Notebook: nanobody changes against a PIN domain-containing protein from Runella

The target was a PIN domain-containing protein from Runella, possibly one domain of a longer chain. The binder, a nanobody, covered a mostly helical surface: Y15 to D17, V22 to E26, D29 to E33, and D54 to S65, with the short loop D18 to S21 beside them. This surface is rich in acids (D17, D18, E26, D29, E33, D54, D61), broken by greasy or aromatic spots at Y15, L16, L32 and L62.

Target sequence: MGARYLIDTSGYSRYLDDRLSVESSEFMDSVLEDAPAMCFVVKIELRSFQGDVDREHTIADLVNSSRIIELTDDVIEKTIELRKKAKIKLPDAIIAATAIIHNLTLLSTNDSDFLKVPKLKYKSLNT
Starting nanobody: QVQLVESGGGLVQAGGSLRLSCAASGYTEYIFRVGWFRQAPGKEREGVAAMNVIDGPTLYADSVKGRFTISRDKGKNTVYLQMDSLKPEDTATYYCAAPVFRRGGQMRRQWGQGTQVTVSS

Both chains are numbered sequentially as shown, not by an antibody scheme. The structures are models, and every verdict on binding is a prediction computed from the modelled interface, not a measurement.

In the starting model, CDR1 placed F32 and R33 around target Y15, with R33 also paired to D29. CDR2 lay over the 16 to 20 stretch through N52 and L59, while its D55 sat near the target's D52, acid facing acid. CDR3 put F101 on D61 and L62, M107 on D29, L32 and E33, and R109 against E33. Each trial below altered the working design, meaning the best design so far.

Trial 1. R109T — predicted call: worse. The working design stayed as it was. R109, in CDR3, had made a salt bridge with target E33, packed on D29 and E33, and bonded to E33 through its own backbone. The model could not place T109 with confidence, so its contacts are unknown. Threonine is short and uncharged, and the likely cost was the positive charge facing an acidic patch.

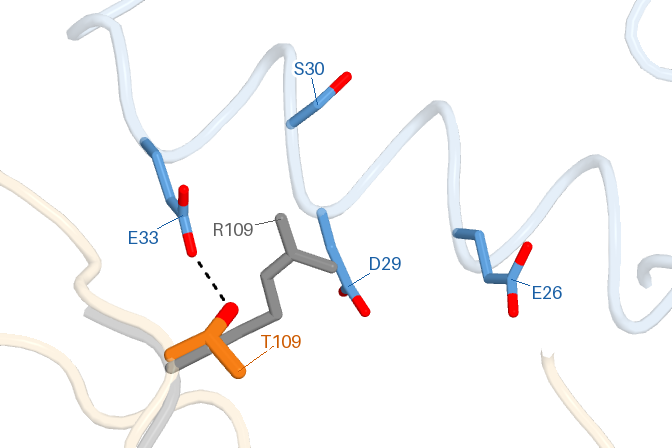
Close-up of R109T near target residues E26, D29, S30 and E33, with the old side chain in gray, the new one in orange and the target in blue. Only one of the repeated predictions is pictured each time, with dashes for its possible hydrogen bonds; the discussion ignores those that don't recur across predictions.

Trial 2. Consider R33Y. Relative to the working design, the predicted affinity of this binder for the target was much lower, and the change was dropped. R33, in CDR1, had hydrogen-bonded to and packed on target Y15 while forming a salt bridge with D29. Y33 had no reliable placement in the model. Tyrosine is large and can hydrogen-bond, but it has no positive charge to offer D29, which probably mattered here.

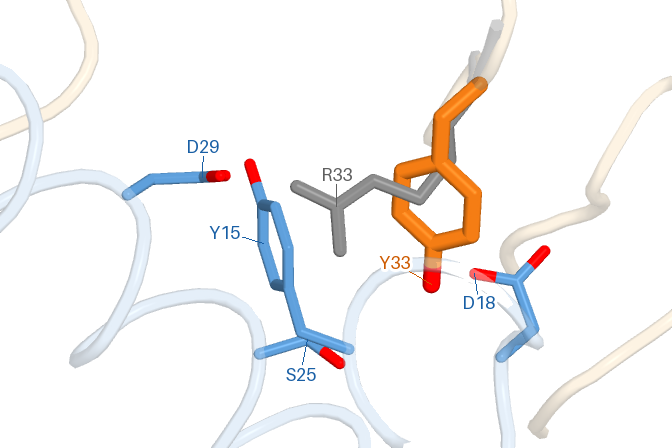
Close-up of R33Y, with the variant laid onto the earlier design's pose, near target residues Y15, D18, S25 and D29.

Trial 3. Applied to this binder, F101L together with R102E was predicted to be detrimental to binding the target, so neither change was kept. Both positions are in CDR3. F101 had packed on target D61 and L62; R102 had no steady contact. Neither new side chain was placed confidently. Leucine is greasy but lacks the flat aromatic ring, and losing that ring may have hurt. The added acid at 102 could equally have contributed, and this pair cannot separate the two.

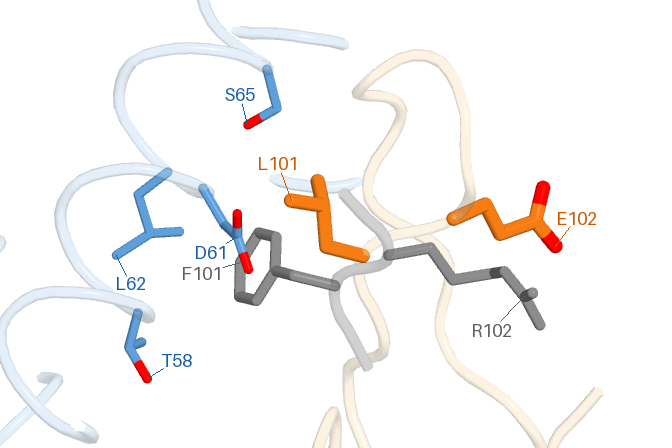
Close-up of F101L and R102E near target residues T58, D61, L62 and S65.

Trial 4. After F32L and P57S, the binder was modelled as holding on to the target more loosely than the working design did, which therefore stood. F32, in CDR1, had packed on target Y15, L16 and T58. P57, in CDR2, had only grazed D17 and D18. The model gave no dependable position for L32 or S57. A smaller, non-aromatic side chain at 32 may have covered less of the surface, but with two changes made at once the cause stayed open.

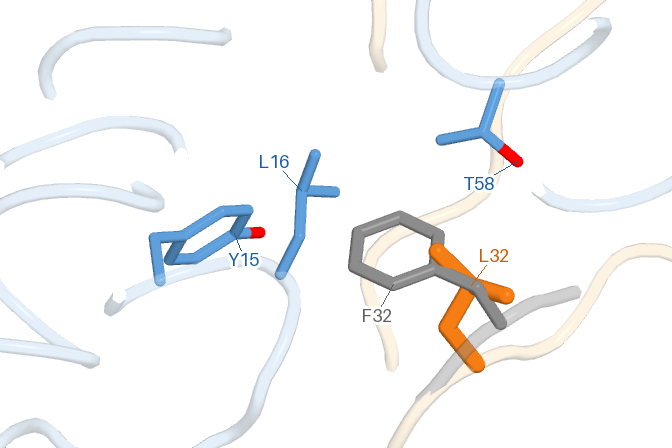
Close-up of F32L near target residues Y15, L16 and T58.

Trial 5. Carrying P99L and M107V, the binder was predicted to form an interaction with the target stronger than that of the working design. Both CDR3 changes were carried forward. P99 had made only marginal contact with target Y15 and D29, whereas L99 packed on D29. V107 kept the packing on L32 and E33 that M107 had made, but gave up D29. Elsewhere, F32 lost its packing on L16 and R33 its hydrogen bond to Y15. The new leucine contact may have helped, though the two changes were never tested apart.

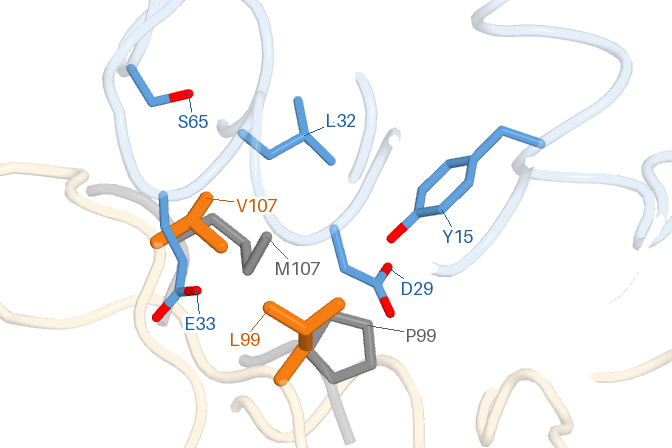
Close-up of P99L and M107V near target residues Y15, D29, L32, E33 and S65.

Trial 6. A change was made to the binder: D55L. The predicted outcome for binding was an improvement, and L55 joined the working design. D55, in CDR2, had sat close to the target's D52 with the same negative charge. L55 instead packed on target L16, D54 and R55. F32 regained its packing on L16 and P57 now packed on D17, while N52 lost its side-chain hydrogen bond to the backbone of L16. As the only change, D55L can take the credit; swapping a poorly matched charge for a greasy side chain is the likely reason.

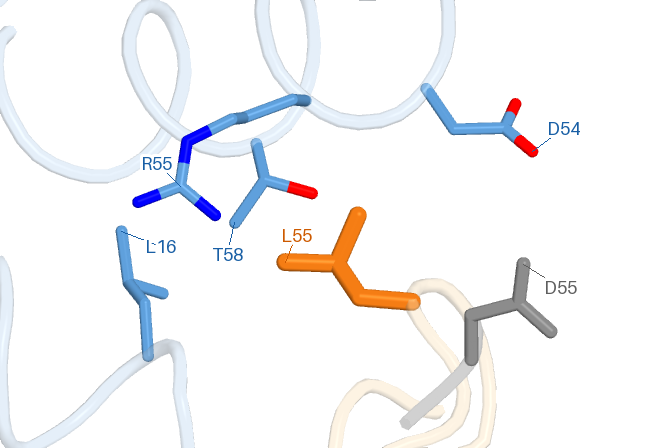
Close-up of D55L near target residues L16, D54, R55 and T58.

Trial 7. L99R with R109V — predicted call: far worse. The working design was retained. In CDR3, L99 had packed on target D29, and R109 had held E33 through a salt bridge, packing and a backbone hydrogen bond. Neither replacement was confidently placed. Valine cannot supply the charge that faced E33, a plausible source of the loss. The new arginine at 99, although near an acid, did not make up for it, and the share due to each change is unknown.

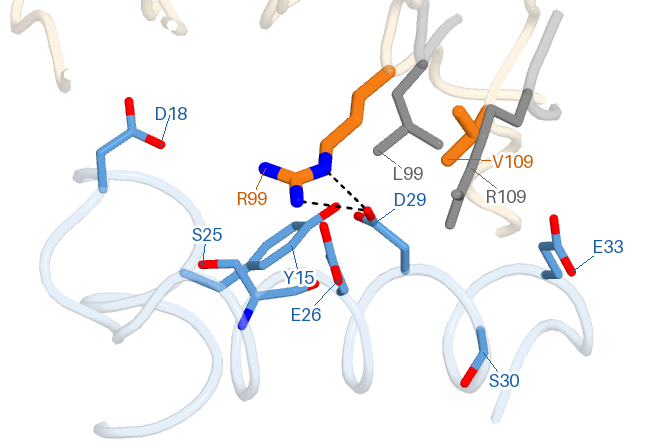
Close-up of L99R and R109V near target residues Y15, D18, S25, E26, D29, S30 and E33.

Trial 8. Consider R33K with I54V. Relative to the working design, the predicted affinity for the target was about the same, and the pair was not adopted. In CDR1, R33 had packed on target Y15, hydrogen-bonded to Y15 and S25, and paired with D18 and D29. K33 kept the bond to S25 and the salt bridge with D29 but lost the contacts with Y15 and D18. In CDR2, V54 packed on target D54 just as I54 had. Keeping the positive charge at 33 probably preserved much of what arginine offered.

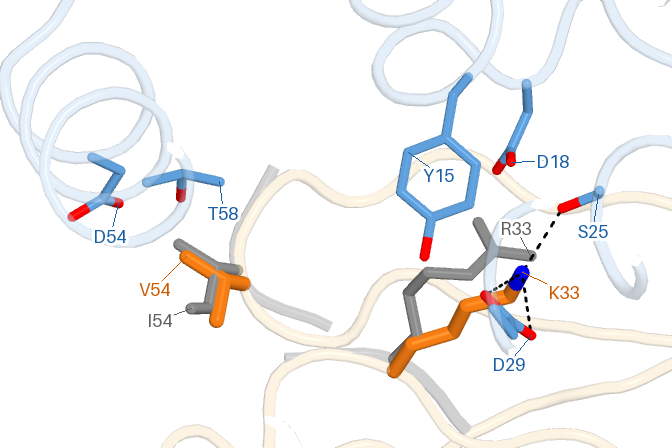
Close-up of R33K and I54V near target residues Y15, D18, S25, D29, D54 and T58.

Trial 9. Applied to this binder, F101T was predicted to be strongly detrimental to binding the target, and F101 remained. This CDR3 phenylalanine had packed on target D61 and L62. T101 still touched D61 but no longer reached L62. Threonine is smaller and more polar, so the simplest reading is that it left the greasy part of this spot uncovered. With no second change involved, the loss belongs to position 101.

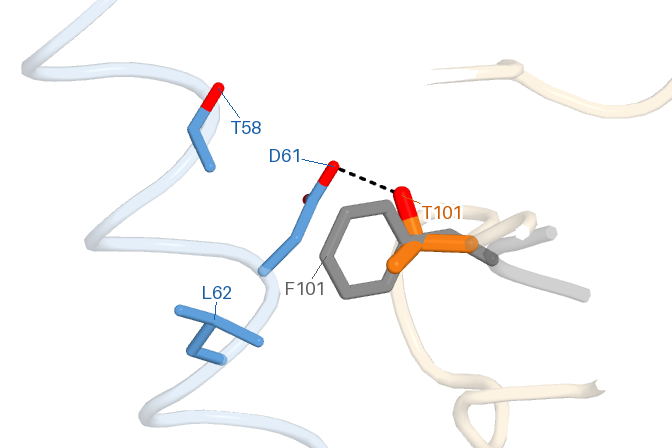
Close-up of F101T near target residues T58, D61 and L62.

Trial 10. After R33Y, tried again now that positions 55, 99 and 107 had changed, the binder was predicted to hold on to the target far more loosely than the working design did. R33 was kept. It had been hydrogen-bonding to target Y15 and S25 and pairing with D18 and D29; Y33 again had no trustworthy position. The same inference applies as before: a neutral ring does not replace a positive charge among these acids.

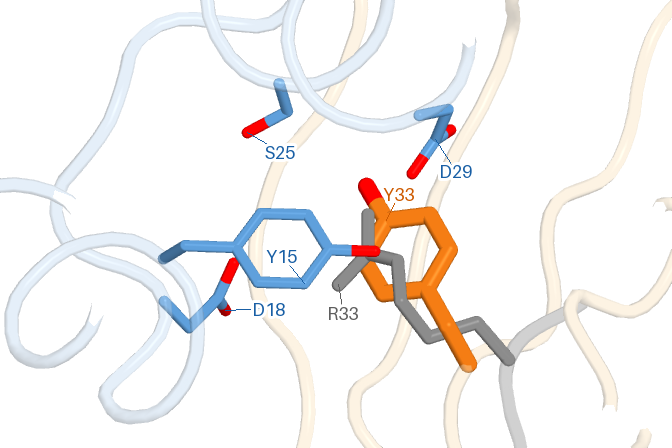
Close-up of R33Y near target residues Y15, D18, S25 and D29.

Trial 11. Carrying R108M and R109Y, the binder was predicted to form an interaction with the target weaker than that of the working design, and both changes were set aside. In CDR3, residue 108 merely skimmed target E33 before and after. Y109 gained a hydrogen bond to D29 and packing there, and its backbone still bonded to E33, but the salt bridge with E33 was gone. Those new contacts apparently did not repay the lost charge, although R108M may have played some part.

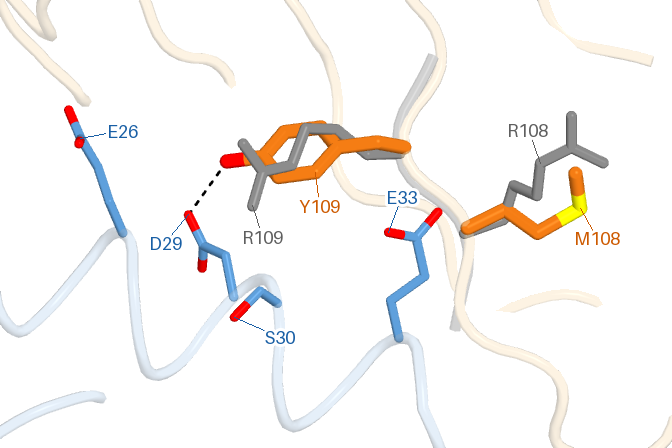
Close-up of R108M and R109Y near target residues E26, D29, S30 and E33.

Trial 12. A change was made to the binder at two sites: N52Q and V100Y. The predicted outcome for binding was a large improvement, and both were carried forward. N52, in CDR2, had made only slight contact with target L16 and D18. Q52 packed on L16, and its side chain hydrogen-bonded to the backbone of Y15; the extra length of glutamine may explain that reach. In CDR3, neither V100 nor Y100 had a steady target contact. F32 lost its packing on Y15, L16 and T58. The contacts point towards Q52, but the pair was not split, so Y100 may matter too.

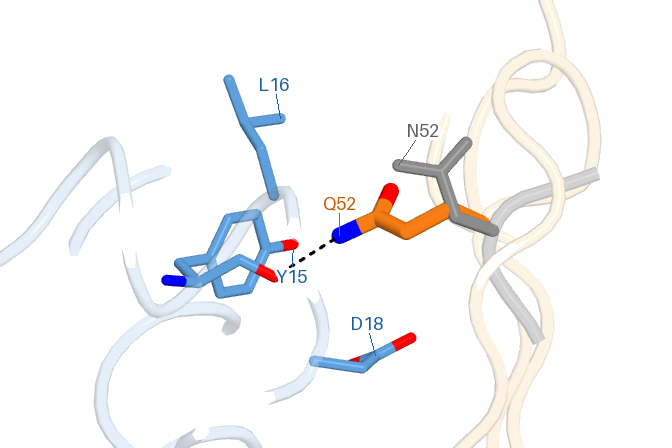
Close-up of N52Q near target residues Y15, L16 and D18.

Trial 13. R33K with R109K — predicted call: no real difference. The working design kept both arginines. K33 packed on target Y15 and D29, hydrogen-bonded to S25 and paired with D29, losing only the salt bridge with D18. K109 kept its backbone hydrogen bond to E33 and packed there, without the salt bridges R109 had made with E26 and E33. Backbone hydrogen bonds also appeared from binder G47 to target E26 and from binder T58 to target D18. Lysine's retained positive charge probably made both swaps tolerable.

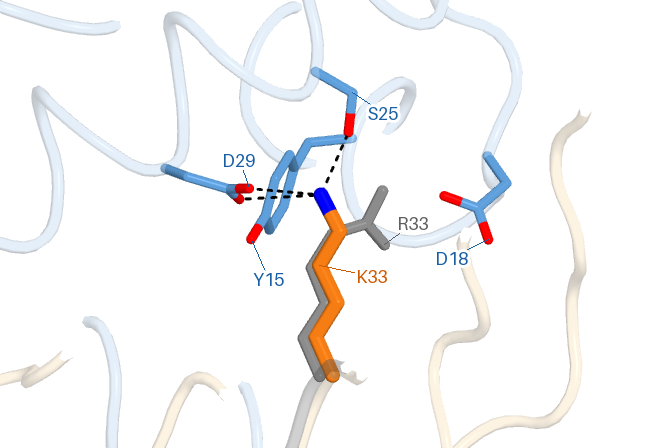
Close-up of R33K near target residues Y15, D18, S25 and D29.

Trial 14. Consider L55F with P57A. Relative to the working design, the predicted affinity for the target was neither clearly raised nor lowered, and the pair was not taken up. Both sit in CDR2. F55 still packed on target L16, R55 and T58, added I59 and a backbone hydrogen bond to R55, and lost D54. A57 packed on D17 and D18 as P57 had, while I54 gained contact with R55. Both side chains at 55 are greasy, which fits the similar result.

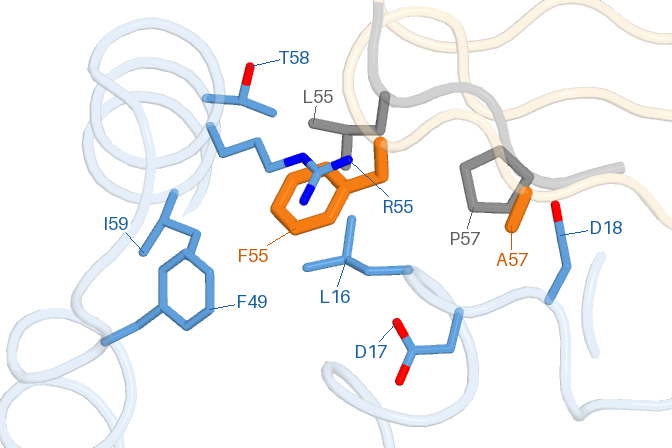
Close-up of L55F and P57A near target residues L16, D17, D18, F49, R55, T58 and I59.

Trial 15. Applied to this binder, G105S was predicted to be roughly neutral for binding the target, so G105 stayed. This CDR3 glycine had lain at the fringe of the interface, close to target N64 and S65. S105 packed on N64, a small gain in contact with no clear gain in predicted binding. The contacts do not show why it failed to count.

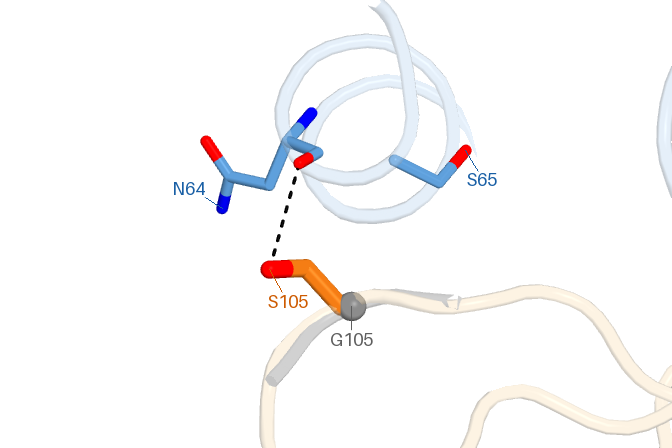
Close-up of G105S near target residues N64 and S65.

The best design overall was the one set in trial 12, carrying N52Q, D55L, P99L, V100Y and M107V. It was predicted to bind far better than the starting nanobody, with a confidently modelled interface.

Final nanobody: QVQLVESGGGLVQAGGSLRLSCAASGYTEYIFRVGWFRQAPGKEREGVAAMQVILGPTLYADSVKGRFTISRDKGKNTVYLQMDSLKPEDTATYYCAALYFRRGGQVRRQWGQGTQVTVSS

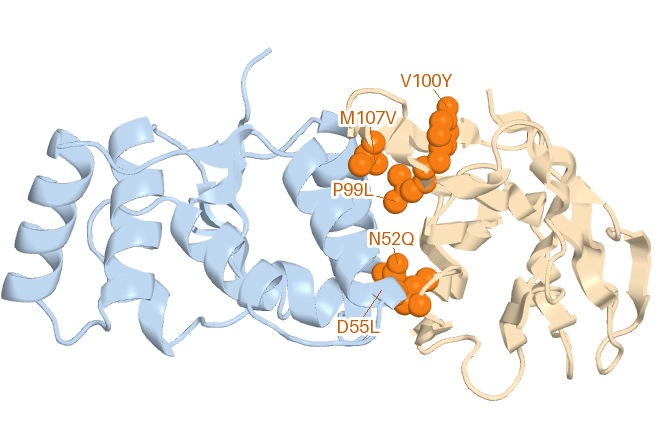
The whole final complex, with the target in pale blue, the binder in pale orange, and the side chains that differ from the start shown as orange spheres.

What this target wants from a binder, as far as the predictions favor anything, is positive charge over its acids and greasy side chains over the gaps between them. Position 33 favors arginine near D18 and D29; lysine was tolerated in two pairs, while tyrosine failed badly both times. Position 109 favors a positive side chain near E26 and E33. Threonine alone was worse there, and valine and tyrosine appeared in losing pairs.

Position 101 favors phenylalanine on D61 and L62: threonine was far worse, and leucine lost alongside a second change. Position 55 favors a greasy side chain near L16 and R55, and an acid there is best avoided. Glutamine at 52 looks promising for reaching the backbone of Y15, but it shares its credit with Y100, just as L99 shares its credit with V107. F32 remains unsettled, since the best design lost that residue's packing and still improved. Position 105 appears permissive, at least for serine.